The target is the antibiotic biosynthesis monooxygenase from Acidithrix ferrooxidans.

Target sequence: MAIKVLFEFKLNENAIDQGKKKLSEILVDTRAFDGCVSVEVVADLKDATHYVLLETWRSKEHYFAYGKWRAGDGATDLGTFFSAPPAISLFEITDI

Starting nanobody, numbered sequentially along the chain: EVQLVESGGGLVQPGGSLRLSCAASGRTSSSYAMGWYRQAPGKGRELVAGISNSGGTTGYADSVKGRFTISRDNAKNTLYLQMNSLRPEDTAVYYCAFLFFGAISDDLEFVAYWGQGTLVTVSS

Predicted structure:
Amino acid sequence: MAIKVLFEFKLNENAIDQGKKKLSEILVDTRAFDGCVSVEVVADLKDATHYVLLETWRSKEHYFAYGKWRAGDGATDLGTFFSAPPAISLFEITDI
Amino acid sequence: EVQLVESGGGLVQPGGSLRLSCAASGRTSSSYAMGWYRQAPGKGRELVAGISNSGGTTGYADSVKGRFTISRDNAKNTLYLQMNSLRPEDTAVYYCAFLFFGAISDDLEFVAYWGQGTLVTVSS
């Protein structure tokens, strides 16, 4: 079952451009990963440090396989650009 | 592949203290969070404490707040859990965990790698 993932984070104020560039590089492999349907990067209109990745994956299992890859061989230094731990929420896509 | 090895478990009397260690080896990233989870007999695994990649943010289960302290030494790739004022209900197998994406979570599906566990028994 396809899912929507919200990956919410804040970048350090002194590294916004660097964090965005790093994220763009990282998302190449994310978008190519088995089961990734789409990734949209959105910025908070009231807080220039605050971003959300709006991700669609073919299943929860595909997303967690991607996560396991990022925890090992696919590791990045993206987290060094965050001012706080990210928040991750998974949602079922409804017909409403 | 990441490997996690816990140590420091044992038998301790109520009110006592233990310090758990978790050595991480293999391909690791300082960009990811770590945590301690535990499984009491007949129960599911539950989050005890989590710590961000930098060590700057921590979270604790309500049942251990004020008694347990999580810390990490990134130079040694080692995670610690200081357990004070231990109670019989703290008896469990304690697991070190390496978490997805730097997020501290009580959802076990966010655990990328588990250690083998170390037994803590709190009994007279």

Every structure and binding outcome here comes from computation, not from experiment.

## Variant 1: R27Y/S31K

Is R27Y/S31K a predicted improvement over the starting design?

Prediction: No, it's on par. In the binder's CDR1, Arg27 rests on target Gly72, while Tyr27 packs against Ala71 and Gly72 and hydrogen bonds to their backbone. Lys31, however, loses Ser31's hydrogen bond to the target's Thr76 backbone and only grazes Ala75. Gain and loss may cancel, and the starting design remains the running best.

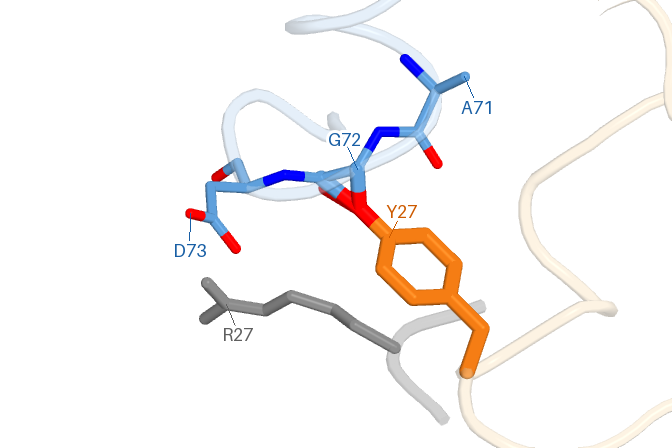
R27Y near target Ala71, Gly72 and Asp73, with the old side chain gray, the new one orange and target residues blue. Only one of the repeated predictions is pictured each time, with dashes for its possible hydrogen bonds; a bond that most other predictions lack is treated as absent in the text.

## Variant 2: S52K/F110H

How is S52K/F110H expected to bind compared with the running best?

Prediction: Far more weakly. Ser52 in CDR2 only brushes target Pro85, but Phe110 in CDR3 sits on a hydrophobic patch formed by target Phe64, Ile88 and Leu90. A smaller, more polar histidine plausibly suits that patch poorly. The variant has no reliable pose, though, and neither substitution can be blamed alone. Both are dropped.

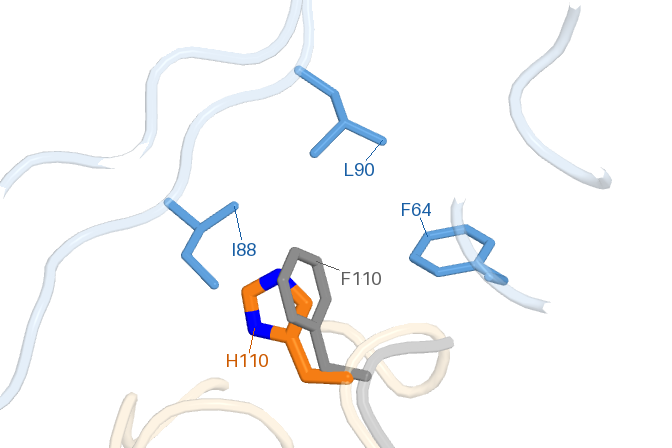
F110H, laid onto the earlier design's pose, with target Phe64, Ile88 and Leu90.

## Variant 3: Y32N/A103T

If you are deciding whether to order Y32N/A103T, should you expect better or worse binding?

Prediction: Better. In CDR1, Asn32 gives up Tyr32's hydrogen bond to the target's Arg70 backbone and most of its contact with Ala71. In CDR3, Thr103 trades alanine's packing on target Ile88 for a hydrogen bond to the Pro86 backbone.

The binder also settles differently: Ser52 replaces Thr57 against target Pro85, Ala112 meets Lys68, and Tyr113 reaches Gly72. The new bond or the resettling could explain the gain. Both substitutions are carried forward.

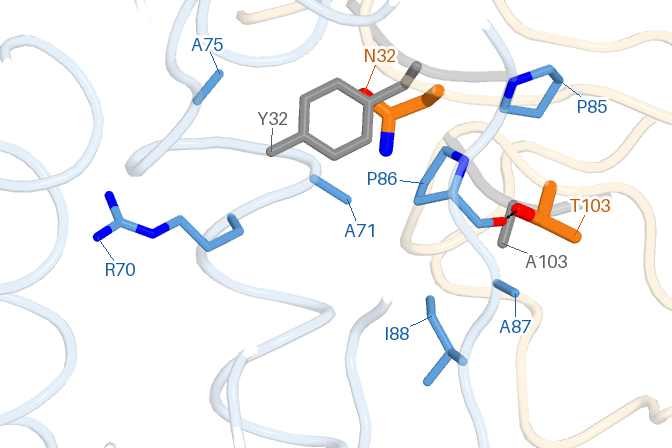
Y32N/A103T with target residues including Arg70, Ala71, Pro86 and Ile88.

## Variant 4: S31N/T103Q

Is the predicted effect of S31N/T103Q on affinity enhancing, neutral or detrimental?

Prediction: Detrimental. Ser31 hydrogen bonds to the target backbone at Thr76 and Gly79, whereas Asn31 keeps the Thr76 bond and merely packs on Gly79. Gln103 moves its backbone partner from target Pro86 to Ile88, where it also packs, and binder Ala112 loses target Lys68. Longer side chains may fit less neatly this close to the backbone. The pair is discarded.

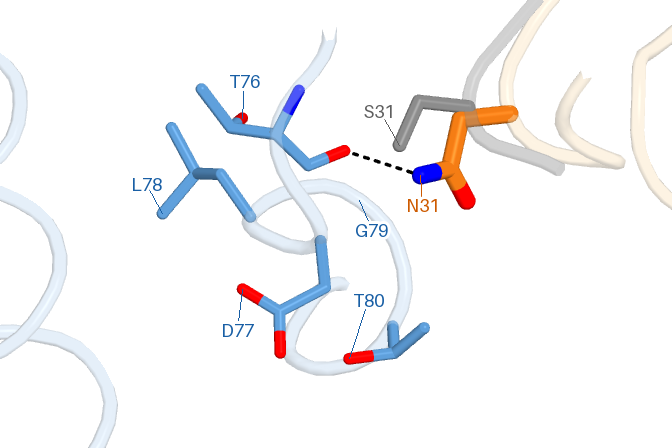
S31N beside the target stretch from Thr76 to Thr80.

## Variant 5: R27G/S29Y

Is predicted binding preserved in R27G/S29Y?

Prediction: Yes, essentially preserved. Gly27 loses arginine's packing on target Gly72 and Asp73 and just skims Ala71. Ser29 hardly meets target Ala75 and Thr76, and Tyr29 finds no stable partner, while binder Thr57 returns to target Pro85. This part of CDR1 seems to contribute little. The running best is unchanged.

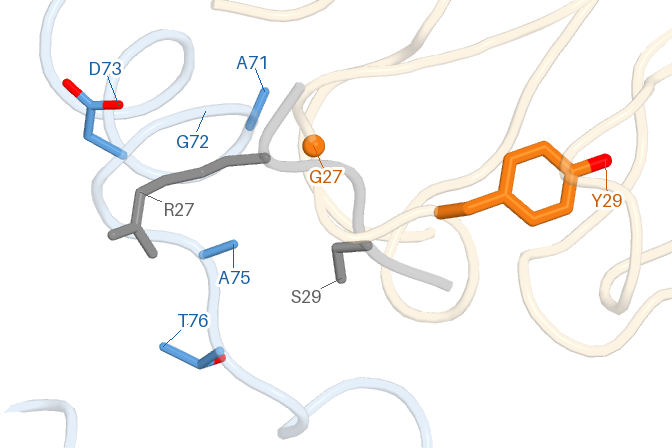
R27G/S29Y with target Ala71, Gly72, Asp73, Ala75 and Thr76.

## Variant 6: E109D

Does E109D improve on the running best in predicted binding?

Prediction: No, it's on par. Glu109 in CDR3 forms a salt bridge with target Lys60 and packs on Phe64. Aspartate, one carbon shorter, keeps the packing but misses the bridge. In this setting the bridge appears dispensable, perhaps because water competes for surface charges. Glu109 stays.

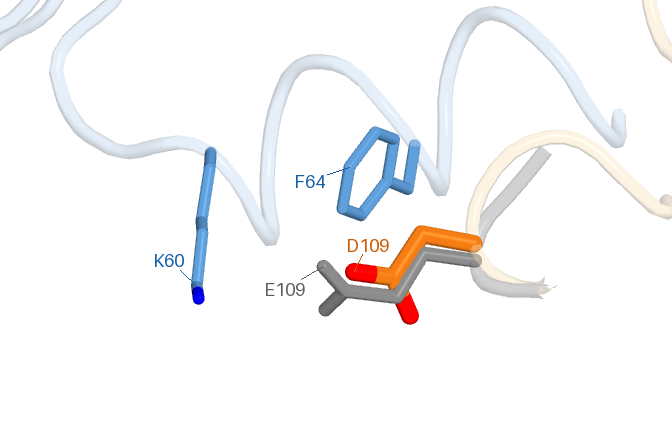
E109D with target Lys60 and Phe64.

## Variant 7: R27I

How does the modelled binding of R27I compare with the running best?

Prediction: It binds about as well. Isoleucine makes no lasting target contact where arginine lay against Gly72 and Asp73. Binder Tyr113 leaves target Gly72, and Thr57 picks up Pro85. With tyrosine, glycine and now isoleucine all tolerated, position 27 looks permissive. Arg27 is retained.

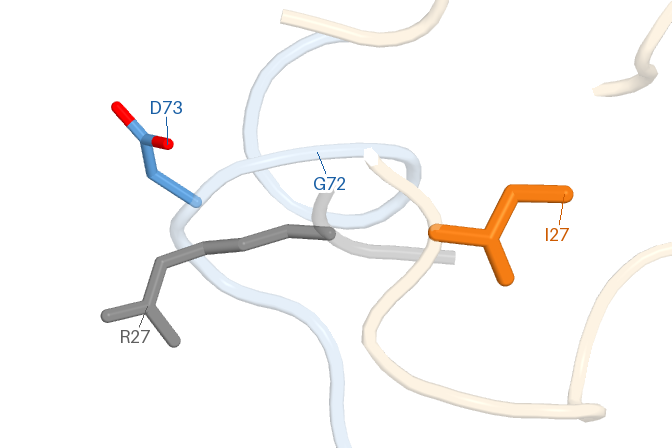
R27I with target Gly72 and Asp73.

## Variant 8: S52I/F100D

Would S52I/F100D be expected to bind better or worse than the running best?

Prediction: Better. Ile52 packs on target Pro85 as serine did, but offers the proline ring more nonpolar surface. In CDR3, Phe100 lies along the target helix at Phe64, Gly67 and Lys68. Asp100 gives up Phe64, stays on Gly67 and hydrogen bonds to the Lys68 backbone.

Elsewhere, binder Glu109 gains packing on target Lys60, and Thr103 loses its bond to Pro86. The credit cannot be divided between the substitutions, and both join the running best.

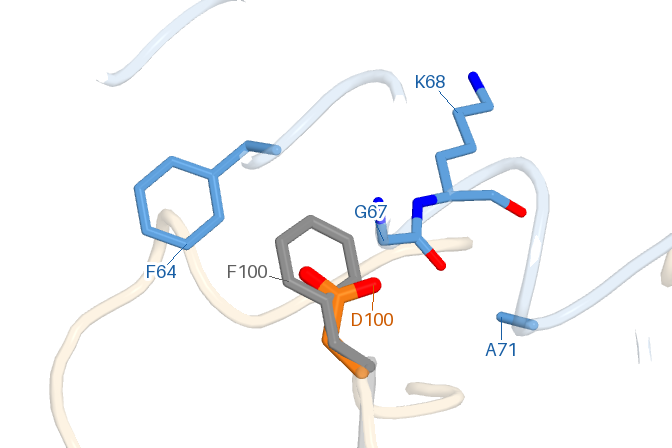
F100D with target Phe64, Gly67, Lys68 and Ala71.

## Variant 9: E109D

On this new background, is E109D predicted to be enhancing, neutral or detrimental?

Prediction: Enhancing. Glu109 now bridges to target Lys60 but also sits near the negatively charged Glu61. Asp109 keeps the salt bridge and the packing on Phe64 without that close approach, and binder Arg27 gains a hydrogen bond to the target's Asp73 backbone.

Relief of repulsion, with the bridge intact this time, may explain why a previously neutral substitution helps. A result can depend on the rest of the design. Asp109 is adopted.

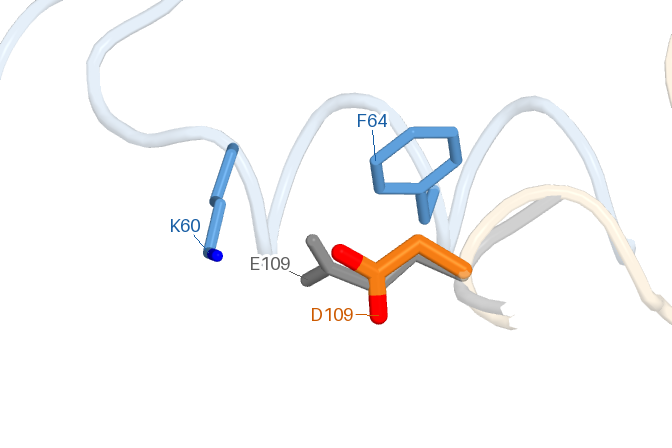
E109D in the updated binder, with target Lys60 and Phe64.

## Variant 10: F101L

Does modelled binding hold up in F101L?

Prediction: No, it's greatly reduced. Phe101 in CDR3 nestles among target Phe7, Tyr63, Tyr66, Gly67 and Ile88. Leucine touches Arg70 but loses Phe7 and Tyr66. Binder Tyr113 also leaves target Lys68, though Thr103 gains Ile88.

Being hydrophobic is evidently not enough: this aromatic pocket probably needs the reach and flat face of a ring. Phe101 stays.

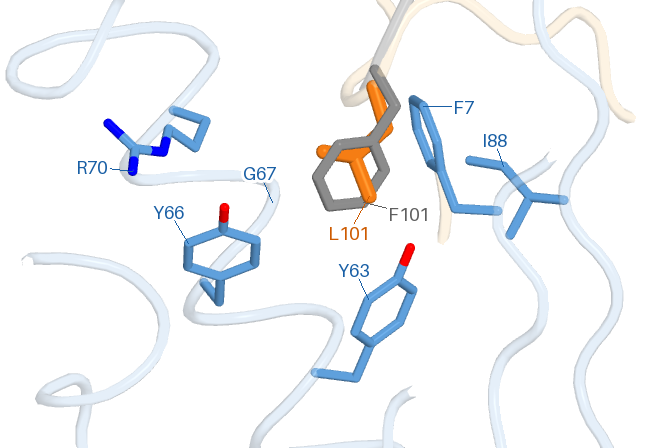
F101L among target Phe7, Tyr63, Tyr66, Gly67, Arg70 and Ile88.

## Variant 11: D100N

Is D100N a predicted improvement over the running best?

Prediction: No, it's on par. Asparagine has nearly the shape of aspartate, and it repeats the packing on target Gly67 and the hydrogen bond to the Lys68 backbone. The negative charge thus seems unimportant, despite the neighboring lysine. Asp100 remains in the running best.

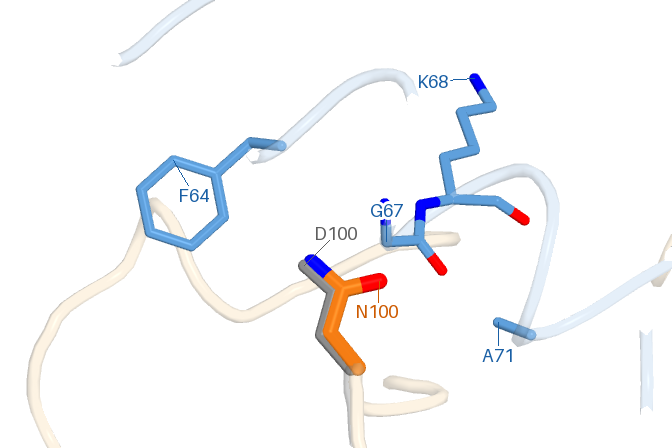
D100N with target Phe64, Gly67, Lys68 and Ala71.

## Variant 12: A112E

How is A112E expected to bind relative to the running best?

Prediction: Far more weakly. Like alanine, Glu112 in CDR3 packs on target Lys68, but it forms no salt bridge there. Binder Glu1 and Arg27 lose their hydrogen bonds to target Asp73, and Ser31 leaves Gly79. In exchange, Arg27 forms a salt bridge with Asp73, Phe101 meets Phe64, and Thr103 meets Ile88.

The larger, charged side chain may shift the whole binder, though the contacts do not fully explain so large a drop. Ala112 is kept.

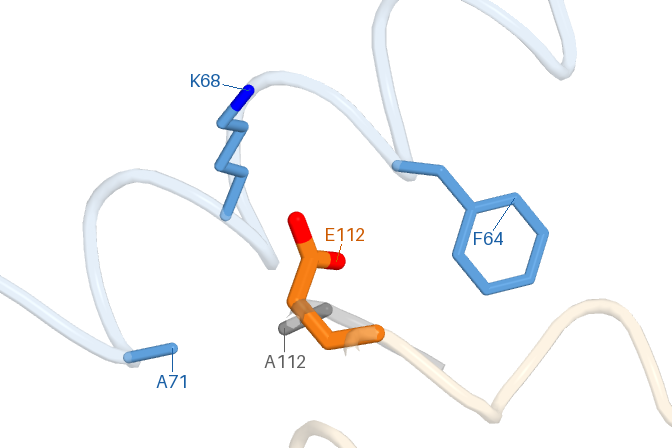
A112E with target Phe64, Lys68 and Ala71.

## Variant 13: D109M

Before ordering D109M, should you expect better or worse binding?

Prediction: Worse. Methionine still packs on target Phe64 but cannot form aspartate's salt bridge with Lys60. Since losing the bridge was harmless in variant 6, where the residue stayed acidic, the preference may be for a negative charge near the lysine more than for one exact pairing. Asp109 stays.

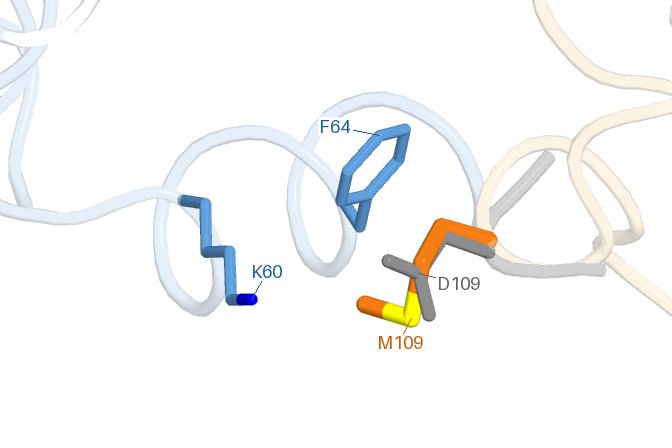
D109M with target Lys60 and Phe64.

## Variant 14: Y113R

Is the computed effect of Y113R on affinity enhancing, neutral or detrimental?

Prediction: Strongly detrimental. Tyr113 in CDR3 lies against target Lys68 and Ala71, while arginine holds no consistent contact. Binder Glu1 and Asp100 lose their hydrogen bonds to target Asp73 and Lys68, although Phe101 gains Phe64. A ring can rest on a lysine's hydrocarbon stem, whereas arginine is probably repelled by its charged tip. Tyr113 is retained.

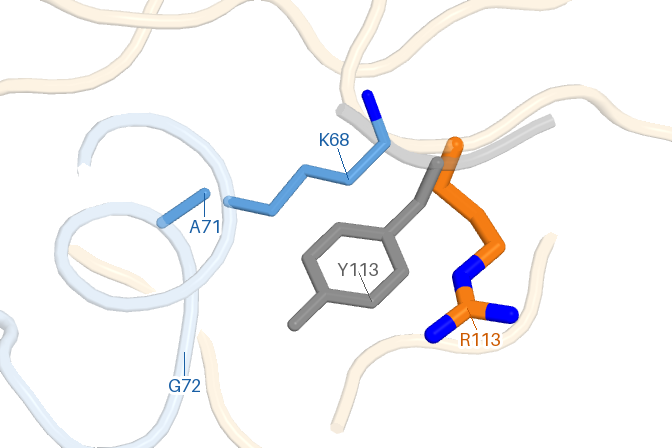
Y113R with target Lys68, Ala71 and Gly72.

## Variant 15: S29G

Is predicted binding preserved in S29G?

Prediction: Yes, essentially preserved. In the current design, Ser29 packs on target Ala75 and hydrogen bonds to the Thr76 backbone, and glycine only brushes both. As in variant 5, replacing this serine makes little difference, suggesting that its contacts are peripheral. The running best stands.

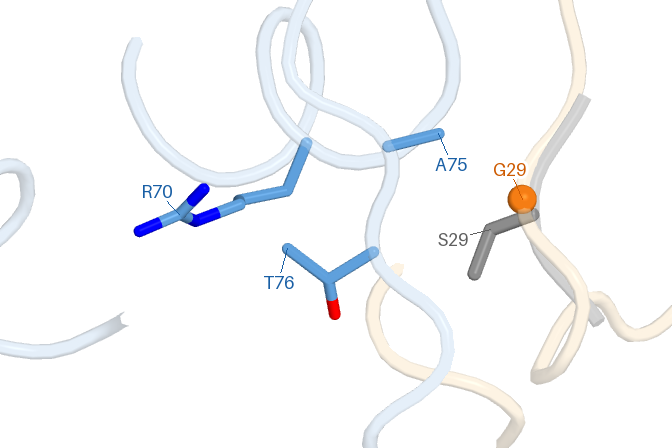
S29G with target Arg70, Ala75 and Thr76.

## Variant 16: F101L/T103K

Does F101L/T103K improve on the running best in predicted binding?

Prediction: No, it's a large step backward. The variant has no dependable pose from which to read contacts. It removes the Phe101 ring from the target's aromatic pocket and puts a long, charged residue where Thr103 lightly touches target Pro86 and Ile88. F101L alone already fares very badly, so lysine's own effect is unclear. Neither is kept.

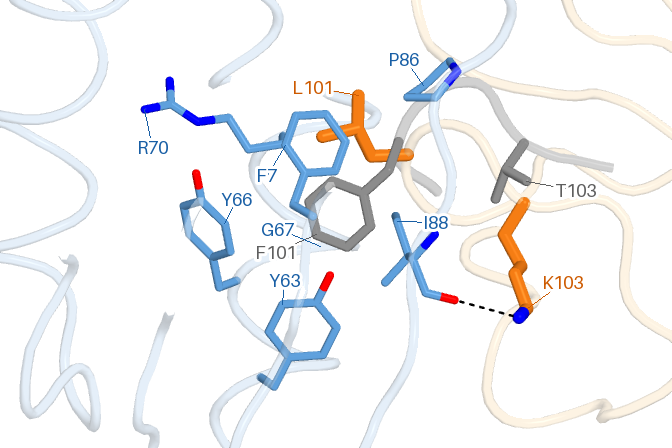
F101L/T103K with target residues including Phe7, Tyr63, Tyr66, Pro86 and Ile88.

## Variant 17: D100M

How does the modelled binding of D100M compare with the running best?

Prediction: It binds more tightly. Met100 gives up the hydrogen bond to the target's Lys68 backbone and packs along Phe64, Gly67 and Lys68, much as phenylalanine once did. Glycine leaves an open spot on the helix, and a flexible, nonpolar chain may cover it better than a short polar one. Met100 is carried forward.

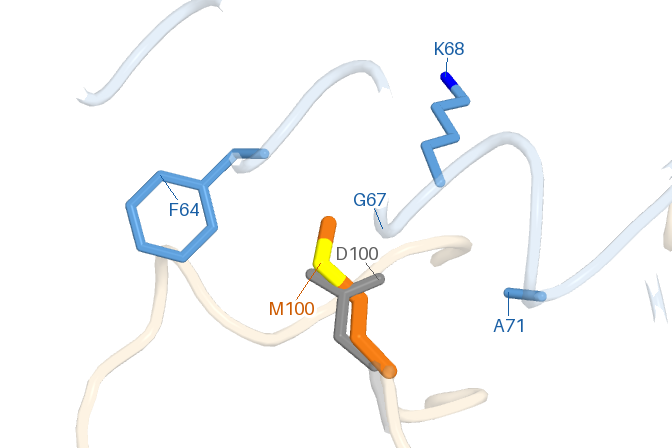
D100M with target Phe64, Gly67, Lys68 and Ala71.

## The overall best design

Variant 17 is the overall best, carrying Y32N/S52I/F100M/A103T/E109D. Its modelled interface is confident, and it is predicted to bind far better than the starting design.

Final sequence: EVQLVESGGGLVQPGGSLRLSCAASGRTSSSNAMGWYRQAPGKGRELVAGIINSGGTTGYADSVKGRFTISRDNAKNTLYLQMNSLRPEDTAVYYCAFLMFGTISDDLDFVAYWGQGTLVTVSS

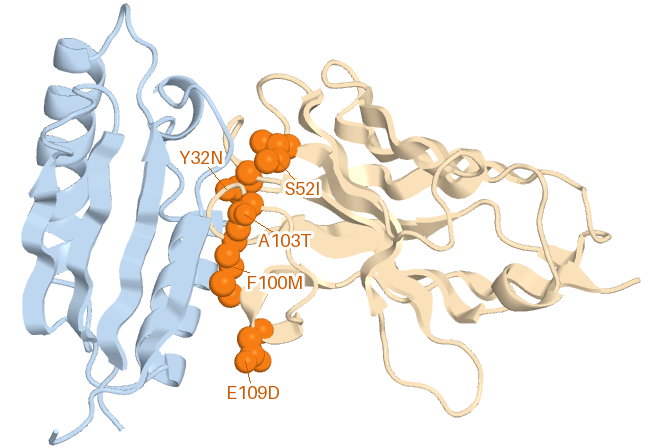
The final complex, with the target pale blue, the binder pale orange and the side chains that differ from the start as orange spheres.

## What this target wants

The predictions favor a CDR3 that covers the target helix around Phe64 to Lys68 and the neighboring strands. Binder position 101 needs an aromatic ring for the pocket at target Phe7, Tyr63 and Tyr66. Tyr113 belongs against target Lys68 and Ala71, with a small Ala112 beside it, and Phe110 probably belongs on Phe64 and Ile88.

At binder position 100, methionine is favored over short polar residues. Position 109 favors a short acid near target Lys60, although that salt bridge is absent from the final model. Asn32 with Thr103, and Ile52 against target Pro85, are supported only as parts of paired changes. Positions 27 and 29 are tolerant but yield no predicted gain.

The predictions argue against leucine at 101, methionine at 109, glutamate at 112 and arginine at 113, and against the pairs S52K/F110H and S31N/T103Q. Around target Lys68, they favor close packing over added charge.